Interviewer: An arginine stands out on one helix of this site, with a glutamate just before it and a threonine a turn along. It belongs to an archaeal putative gamma-glutamylcyclotransferase, and the binder is an 88-residue minibinder.

The target sequence, possibly a single domain, is: MLVFVYGTLTEPERVATVLGDEDDAHYEFAGRATLEGLHRIDGRYPTLVPGGSVDGRLLAVGDAGLERLDRYEGVERGLYVRVAVPVTGAAGTASEQCWVYVGDPDRLGVDATWPGEGALRERVRTLVSRSDAVVRNHE

The starting binder is: NSLSPAQKKFIRYLKKRFAYSGGGPLYDMLDGLIRIWRSGKGASFEEIQRLVAAIAEDESLSDEEKIAKLRKLVAELEKEAAAASSSQ

Folding the sequences together gives this model.
Amino acid sequence: MLVFVYGTLTEPERVATVLGDEDDAHYEFAGRATLEGLHRIDGRYPTLVPGGSVDGRLLAVGDAGLERLDRYEGVERGLYVRVAVPVTGAAGTASEQCWVYVGDPDRLGVDATWPGEGALRERVRTLVSRSDAVVRNHE
Amino acid sequence: NSLSPAQKKFIRYLKKRFAYSGGGPLYDMLDGLIRIWRSGKGASFEEIQRLVAAIAEDESLSDEEKIAKLRKLVAELEKEAAAASSSQ
């Protein structure tokens, strides 16, 4: 599974500490990428807001690795939500998707509003779909 | 310098202990411990275990308060390790 990362998880040393304890949490950086349709803003921790783009990295993980990233991002307590975003390769539109973490603006102290109704995850999913947000793999 | 098995086990213990209350601040603290151990200077592994246990077992603190105190503790231990590296 692919995860697009754009904050502290872009640092190999941090990823090694989060995932590298050898409890079946295998991982590999799968290259640089750009997320189009969302851009980074810094609050208490980095998050994404609608519009623009952000450079980051693709991180390949298995099920155990994804579970640990969810804990690191505080998904259970609602600090971040995890949403699927289409990924395209160098040759064009691929059918693959990657995961992206988006932080709750209120919890992170960011003055931003996701349009739409409902919980943050559904607002993000709707905007990603409607705006044709995509992760472009540089390799 | 790779970490010893005991050091790795202690890192795993802290990850599990704070699995649902930690994030960036927890991992700032863990990275600090790793830097201290890789330096070979400063407080011993046994002393670090004792100091961390005192905070982790304090029932008057929430997990968030424990993580904040641990982050500060490790930052101070890292300063001491750096001072020890300035040797003689």
């Amino acid at each position: 599974m692919l995860v697009f990362v754009y904050g502290t998880l872009t640092e190999p040393e941090r990823v090694a500490t989060v995932l590298g304890d050898e409890d079946d949490a295998h991982y590999e950086f799968a290259g640089r990428a750009t997320l189009e349709g969302l851009h980074r803003i810094d609050g208490r921790y980095p998050t994404l807001v609608p519009g623009g783009s952000v450079d980051g990295r693709l991180l390949a993980v298995g099920d155990a690795g994804l579970e640990r990233l969810d804990r690191y991002e505080g998904v259970e307590r609602g600090l971040y939500v995890r949403v699927a975003v289409p990924v395209t390769g160098a040759a064009g539109t691929a059918s693959e998707q990657c995961w992206v973490y988006v932080g709750d603006p209120d919890r992170l102290g960011v003055d931003a509003t996701w349009p739409g109704e409902g919980a943050l995850r559904e607002r993000v999913r709707t905007l990603v779909s409607r705006s044709d947000a995509v992760v472009r793999n540089h390799e | 310098n790779s970490l010893s098995p005991a050091q790795k086990k202690f890192i795993r213990y802290l990850k599990k202990r704070f699995a649902y209350s930690g994030g960036g601040p927890l991992y700032d603290m863990l990275d600090g411990l790793i830097r201290i151990w890789r330096s070979g200077k400063g407080a011993s592994f046994e002393e670090i275990q004792r100091l961390v246990a005192a905070i982790a077992e304090d029932e008057s603190l929430s997990d968030e308060e424990k993580i904040a105190k641990l982050r500060k503790l490790v930052a101070e231990l890292e300063k001491e390790a750096a001072a020890a590296s300035s040797s003689q």

How do the two meet?

Designer: All structures and binding outcomes here are computed, not measured. That arginine is the target's R14. From the binder's second helix, D28 and D31 form salt bridges with it, Y27 lies against the target's R14, T17, V18 and Y72, and P25 rests on the target's Y45. The binder's K15, on its first helix, and Y20, in the loop between them, also reach across. Each mutant is compared with the parent, meaning the best design so far.

Interviewer: Is binding impaired by K15R?

Designer: Yes, severely, in the prediction. The binder's K15 hydrogen-bonds to the backbone of the target's T17 and pairs with its D21, close to its positively charged R68. With arginine, no reliable complex emerges. The charge is the same, so the size or shape of the lysine may matter.

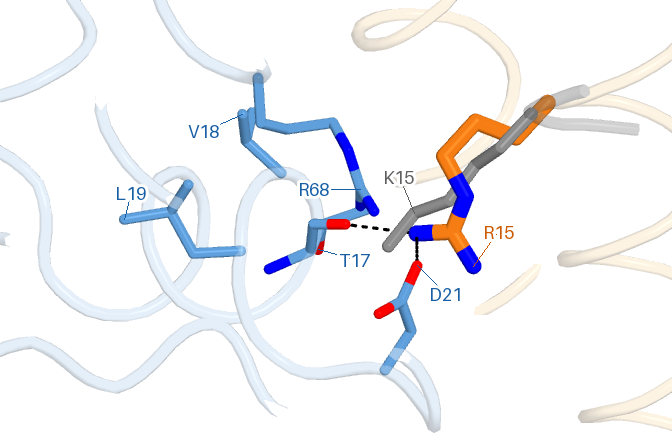
The binder's K15R near target T17, V18, L19, D21 and R68, with the old side chain gray, the new one orange and target residues blue. Throughout, dashed lines are the polar contacts of just the one model drawn; the description keeps to bonds found in a majority of the models.

Interviewer: G22R: keep or toss, binding-wise?

Designer: Toss; predicted binding worsens. The binder's loop glycine only grazes the target's R71, Y72 and R77. Arginine reaches the target's Y45, Y72, L79 and Y80 and forms a salt bridge with E73, but the binder shifts. Its Y20 leaves the target's E76 for R14, T17 and V18, its P25 loses Y45, and its Y27 loses T17. The new contacts apparently don't repay that disturbance.

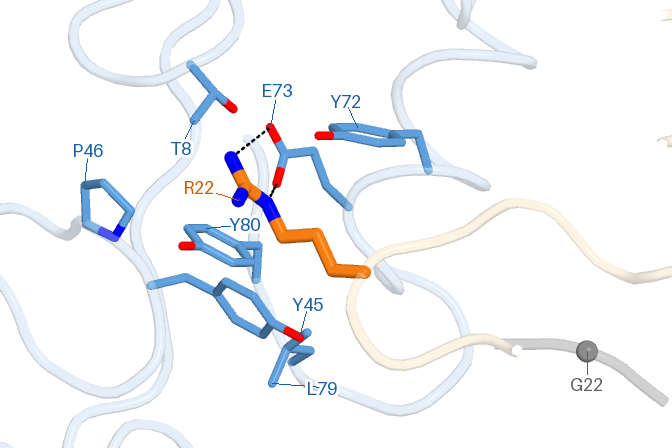
G22R with the old binder laid onto the new pose, among target residues including Y45, Y72, E73 and L79.

Interviewer: Would you expect Y20H to loosen this binder's hold on the target?

Designer: No, it is predicted to tighten it. The loop tyrosine leans on the target's E76 and makes a backbone hydrogen bond to R77. Histidine replaces these with a hydrogen bond to E76. A smaller ring that can donate a hydrogen bond plausibly suits that acidic neighbour better. The parent now carries Y20H.

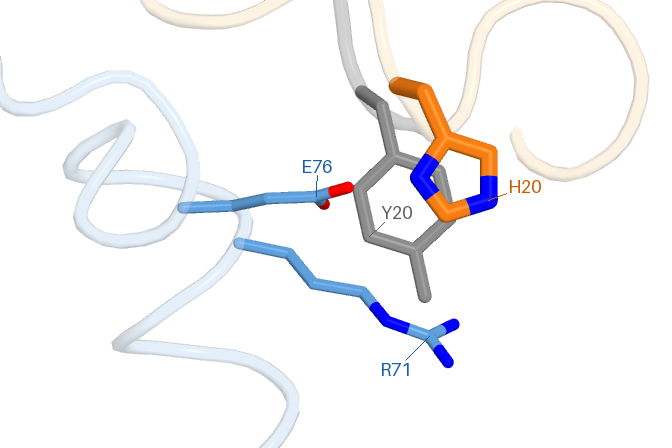
Y20H beside the target's R71 and E76.

Interviewer: Is binding impaired by K8H?

Designer: No, it's essentially preserved in the model. Lysine and histidine alike, on the binder's first helix, only brush the target's D21. The binder's R12 gains a contact with the target's E22, to no evident benefit. Position 8 seems peripheral, and the parent keeps its lysine.

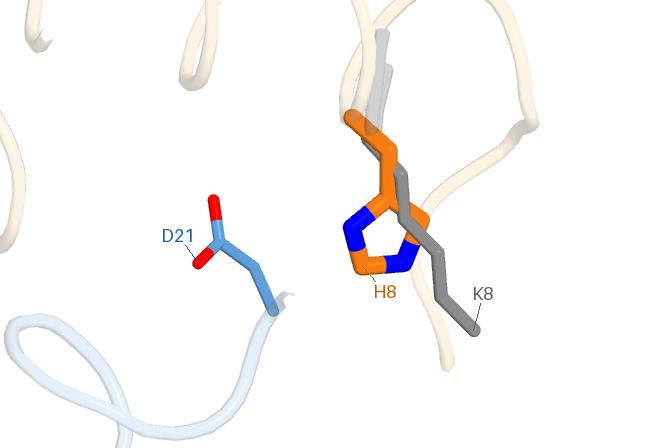
K8H beside the target's D21.

Interviewer: Do we keep or toss D28T?

Designer: Toss; computed binding falls sharply. The binder's D28 forms a salt bridge with the target's R14, and with threonine the binder finds no dependable placement. Threonine is neutral and branches close to the backbone, so it cannot offer arginine the charged partner that a carboxylate does. Losing that pairing is the likely cause.

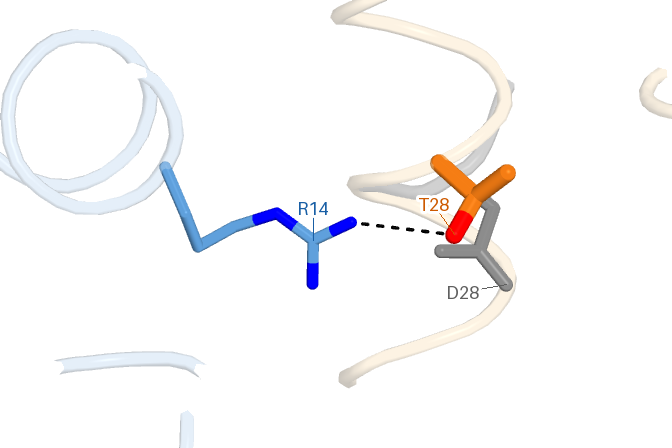
D28T beside the target's R14.

Interviewer: Would you expect D31Y to loosen the hold?

Designer: Yes, it's expected to loosen it greatly. One helical turn beyond D28, the binder's D31 both pairs with the target's R14 and hydrogen-bonds to its T17. The tyrosine mutant has no trustworthy bound structure. It removes the charge and adds a bulky ring together, and either could be responsible.

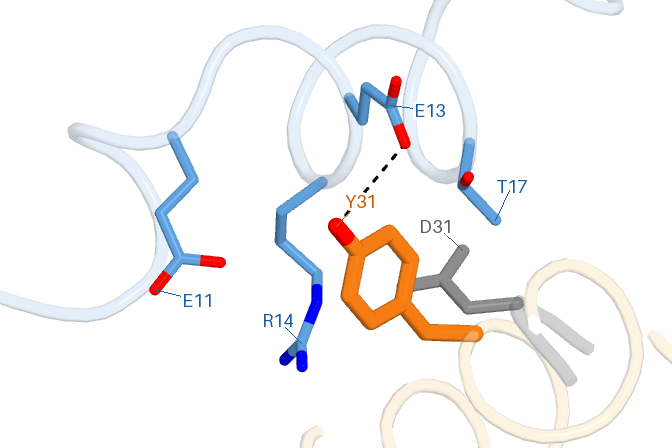
D31Y among the target's E11, E13, R14 and T17.

Interviewer: Is binding impaired by K15R now that the parent has H20?

Designer: Yes, the predicted loss is again large. In this parent, K15's contact is the hydrogen bond to the backbone of the target's T17. Arginine does yield a bound structure this time, with a salt bridge to the target's D21, but it lacks the backbone bond and sits near the like-charged R68 of the target. A salt bridge seems a poor substitute for the lysine's bond.

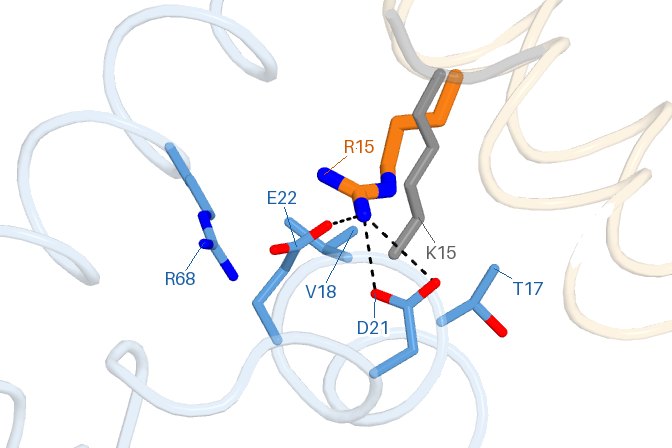
K15R near the target's T17, V18, D21, E22 and R68.

Interviewer: And K15M, keep or toss?

Designer: Toss; modelled binding is far worse, and the complex can't be placed with any certainty. Methionine resembles lysine in being long and flexible, but has no amino group to donate a hydrogen bond to the target's T17 backbone. That suggests the tip of the lysine matters, beyond the space its chain fills.

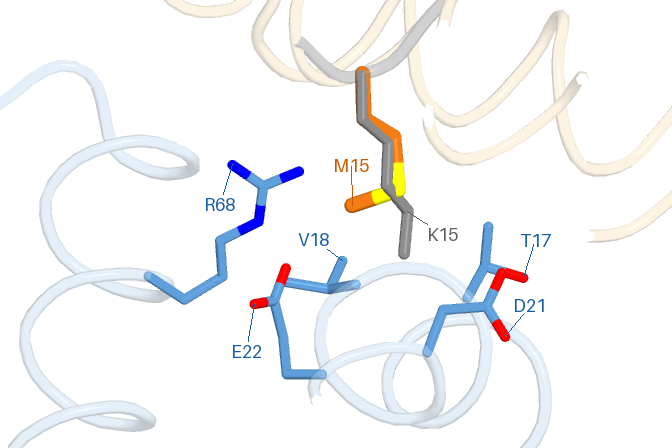
K15M with the mutant laid onto the earlier design's pose, near target T17, V18, D21, E22 and R68.

Interviewer: Should S21V loosen the binder's grip?

Designer: Yes, it loosens in the prediction. Serine or valine, this loop position of the binder hardly meets the target's R77, so the differences lie elsewhere. The binder's H20 loses its hydrogen bond to the target's E76. The binder's R35 gains a salt bridge with the target's E13, while its D31 comes close to that same negative charge. A branched side chain may bend the loop unfavourably, though the contacts don't establish that.

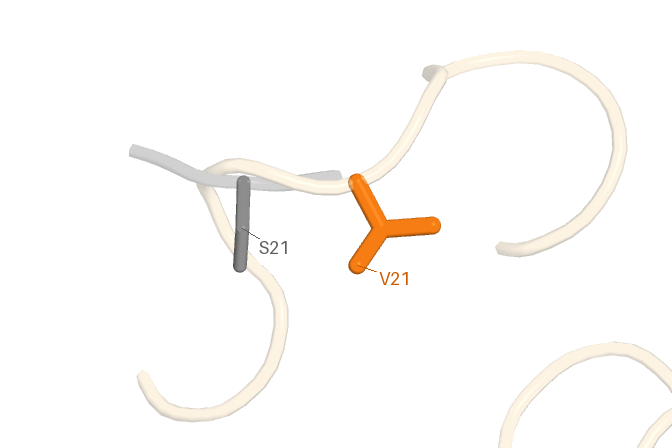
S21V, with no target residue close enough to be drawn.

Interviewer: Does G24V impair binding?

Designer: Not at all; predicted binding is enhanced. Glycine, at the start of the binder's second helix, makes only glancing contact with the target's R14, Y45 and Y72. Valine nestles against both tyrosines. It probably fills space that glycine leaves empty, giving the aromatic rings a nonpolar surface to rest on. G24V joins Y20H in the parent.

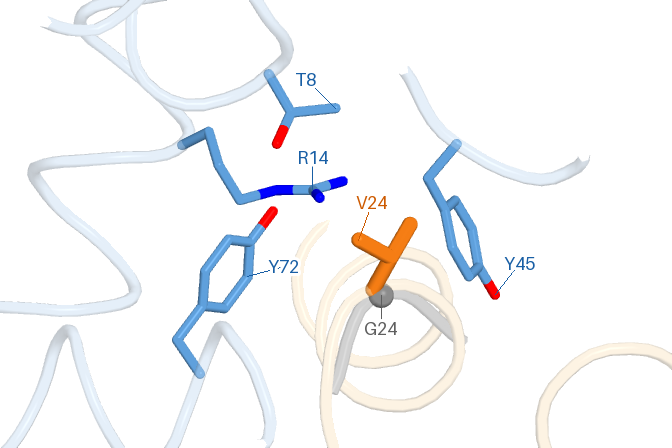
G24V among the target's T8, R14, Y45 and Y72.

Interviewer: Y27N: keep or toss, binding-wise?

Designer: Toss; binding is computed to be much weaker. The binder's Y27 spreads its ring across the target's R14, T17, V18 and Y72, and with asparagine no convincing complex forms. A short polar amide can hardly cover that patch, so the broad ring looks like a central anchor.

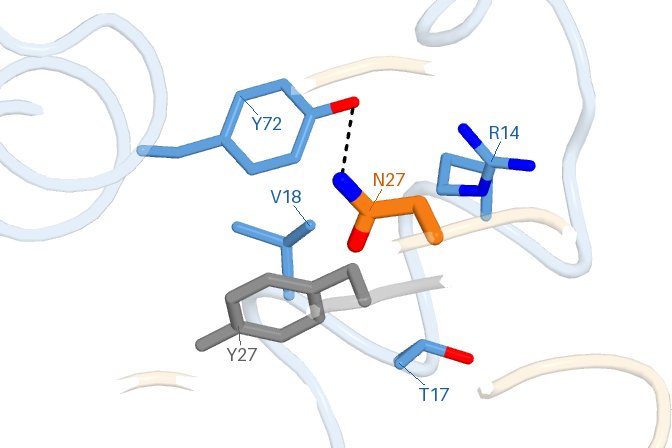
Y27N among the target's R14, T17, V18 and Y72.

Interviewer: Would you expect G22D to loosen the hold on the target?

Designer: No, the model has it tightening. In this parent, G22 makes a backbone hydrogen bond to the target's R77. Aspartate forms a salt bridge with R77, hydrogen-bonds to the target's Y45, and fits against Y45 and L79. The binder's H20 and S21 also gain backbone hydrogen bonds to R77, although its D31 ends up near the target's like-charged E13.

Arginine at this position, in an earlier parent, brings a long positive side chain and displaces the binder. A short acid seems the better match for a spot beside R77. G22D is carried forward.

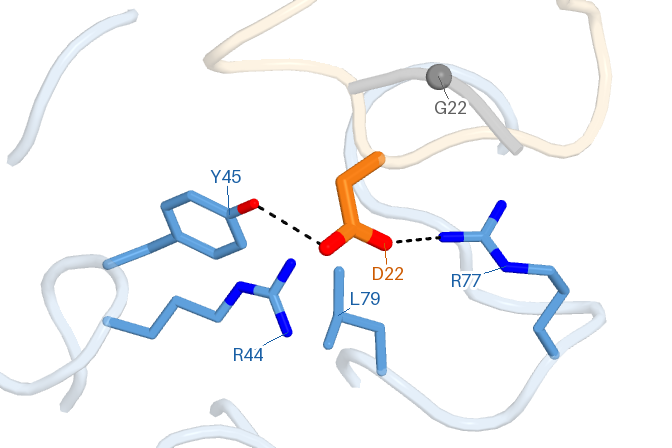
G22D with the old binder laid onto the new pose, near target R44, Y45, R77 and L79.

Interviewer: Is binding impaired by D31S?

Designer: Yes, the prediction is plainly weaker. Serine removes the repulsion between the binder's D31 and the target's E13, but it also gives up the salt bridge with R14 and the hydrogen bond to T17, scarcely reaching either. The binder's I34 loses touch with T17 too. Since both a small and a large neutral residue do worse here, the carboxylate appears to be worth its awkward neighbour.

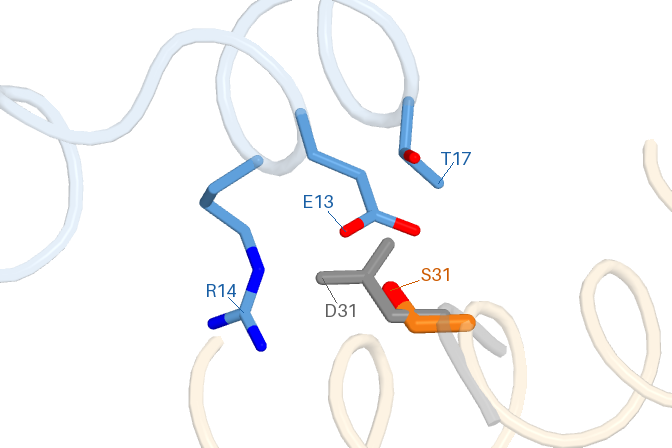
D31S beside the target's E13, R14 and T17.

Interviewer: Keep or toss K15I?

Designer: Toss; expected binding drops steeply. The hydrogen bond to the target's T17 backbone disappears, and the binder adopts a different orientation, with isoleucine against the target's R71 and Y72. Neither nonpolar replacement can donate that bond, and arginine, which could in principle, isn't seen to. Lysine's particular reach and tip seem to help set how the binder sits.

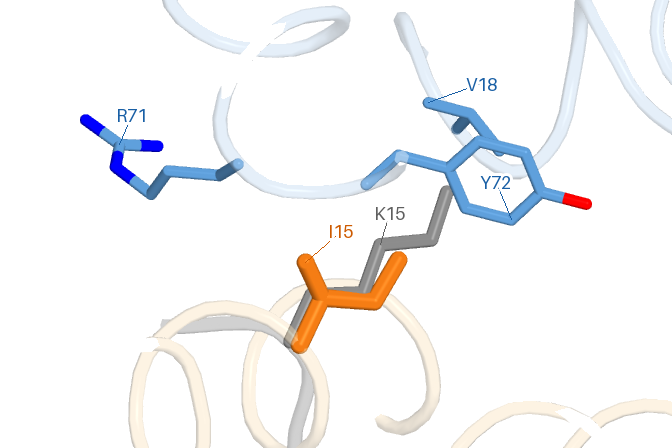
K15I with the old binder laid onto the new pose, near target V18, R71 and Y72.

Interviewer: Would W37F loosen the hold?

Designer: No, the predicted hold is about the same. Neither ring at this position on the binder's second helix makes lasting contact with the target. The binder's S21 loses its backbone hydrogen bond to the target's R77, with little apparent cost. Tryptophan stays in the parent.

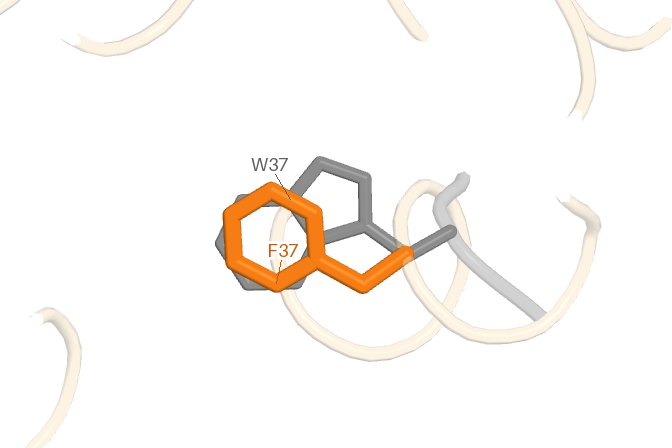
W37F, with no target residue close enough to be drawn.

Interviewer: Is binding impaired by E64I?

Designer: No, it's computed to be roughly preserved. The glutamate, on the binder's fourth helix, only skims the target's R44, and isoleucine has no consistent contact at all. Opposite charges that hardly meet seem to contribute little. The parent keeps E64.

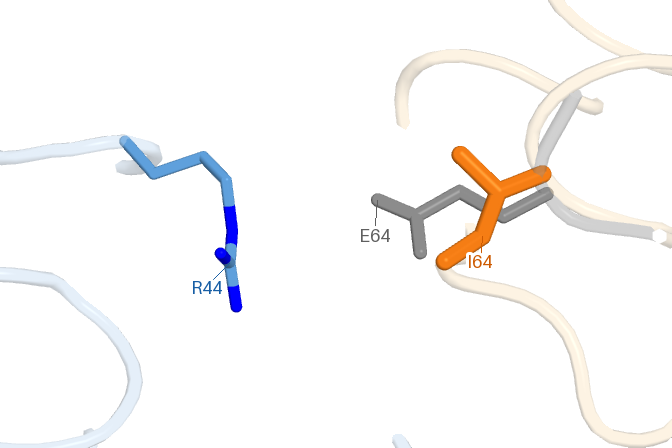
E64I near the target's R44.

Interviewer: Which design comes out best overall?

Designer: Y20H+G22D+G24V, which has a confidently modelled interface and is predicted to bind far better than the start.

Its sequence is: NSLSPAQKKFIRYLKKRFAHSDGVPLYDMLDGLIRIWRSGKGASFEEIQRLVAAIAEDESLSDEEKIAKLRKLVAELEKEAAAASSSQ

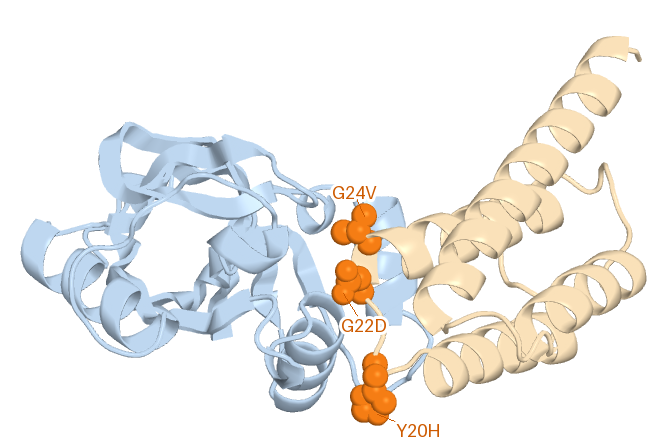
The whole final complex, with the target pale blue, the binder pale orange and the side chains that differ from the start as orange spheres.

Interviewer: So what does this target want from a binder?

Designer: Around the target's R14 and T17, the predictions favor aspartates at binder positions 28 and 31, a broad aromatic ring at 27, and lysine at 15 to bond with the T17 backbone. The binder's I34 and R35 extend that face to T17 and E13.

Around the target's Y45 and R77, they favor a short acid at binder position 22 and a compact nonpolar residue at 24, where valine finally lies against the target's T8 and Y45, with P25 alongside. In the loop they prefer histidine to tyrosine at 20 and serine to valine at 21; both bond to R77 through the backbone in the final complex.

They argue against neutralising either aspartate facing R14, swapping the ring at 27 for a small polar group, replacing K15 even with arginine, or putting a long positive side chain at 22. The edits at 8, 37 and 64, which scarcely reach the target if at all, make little predicted difference.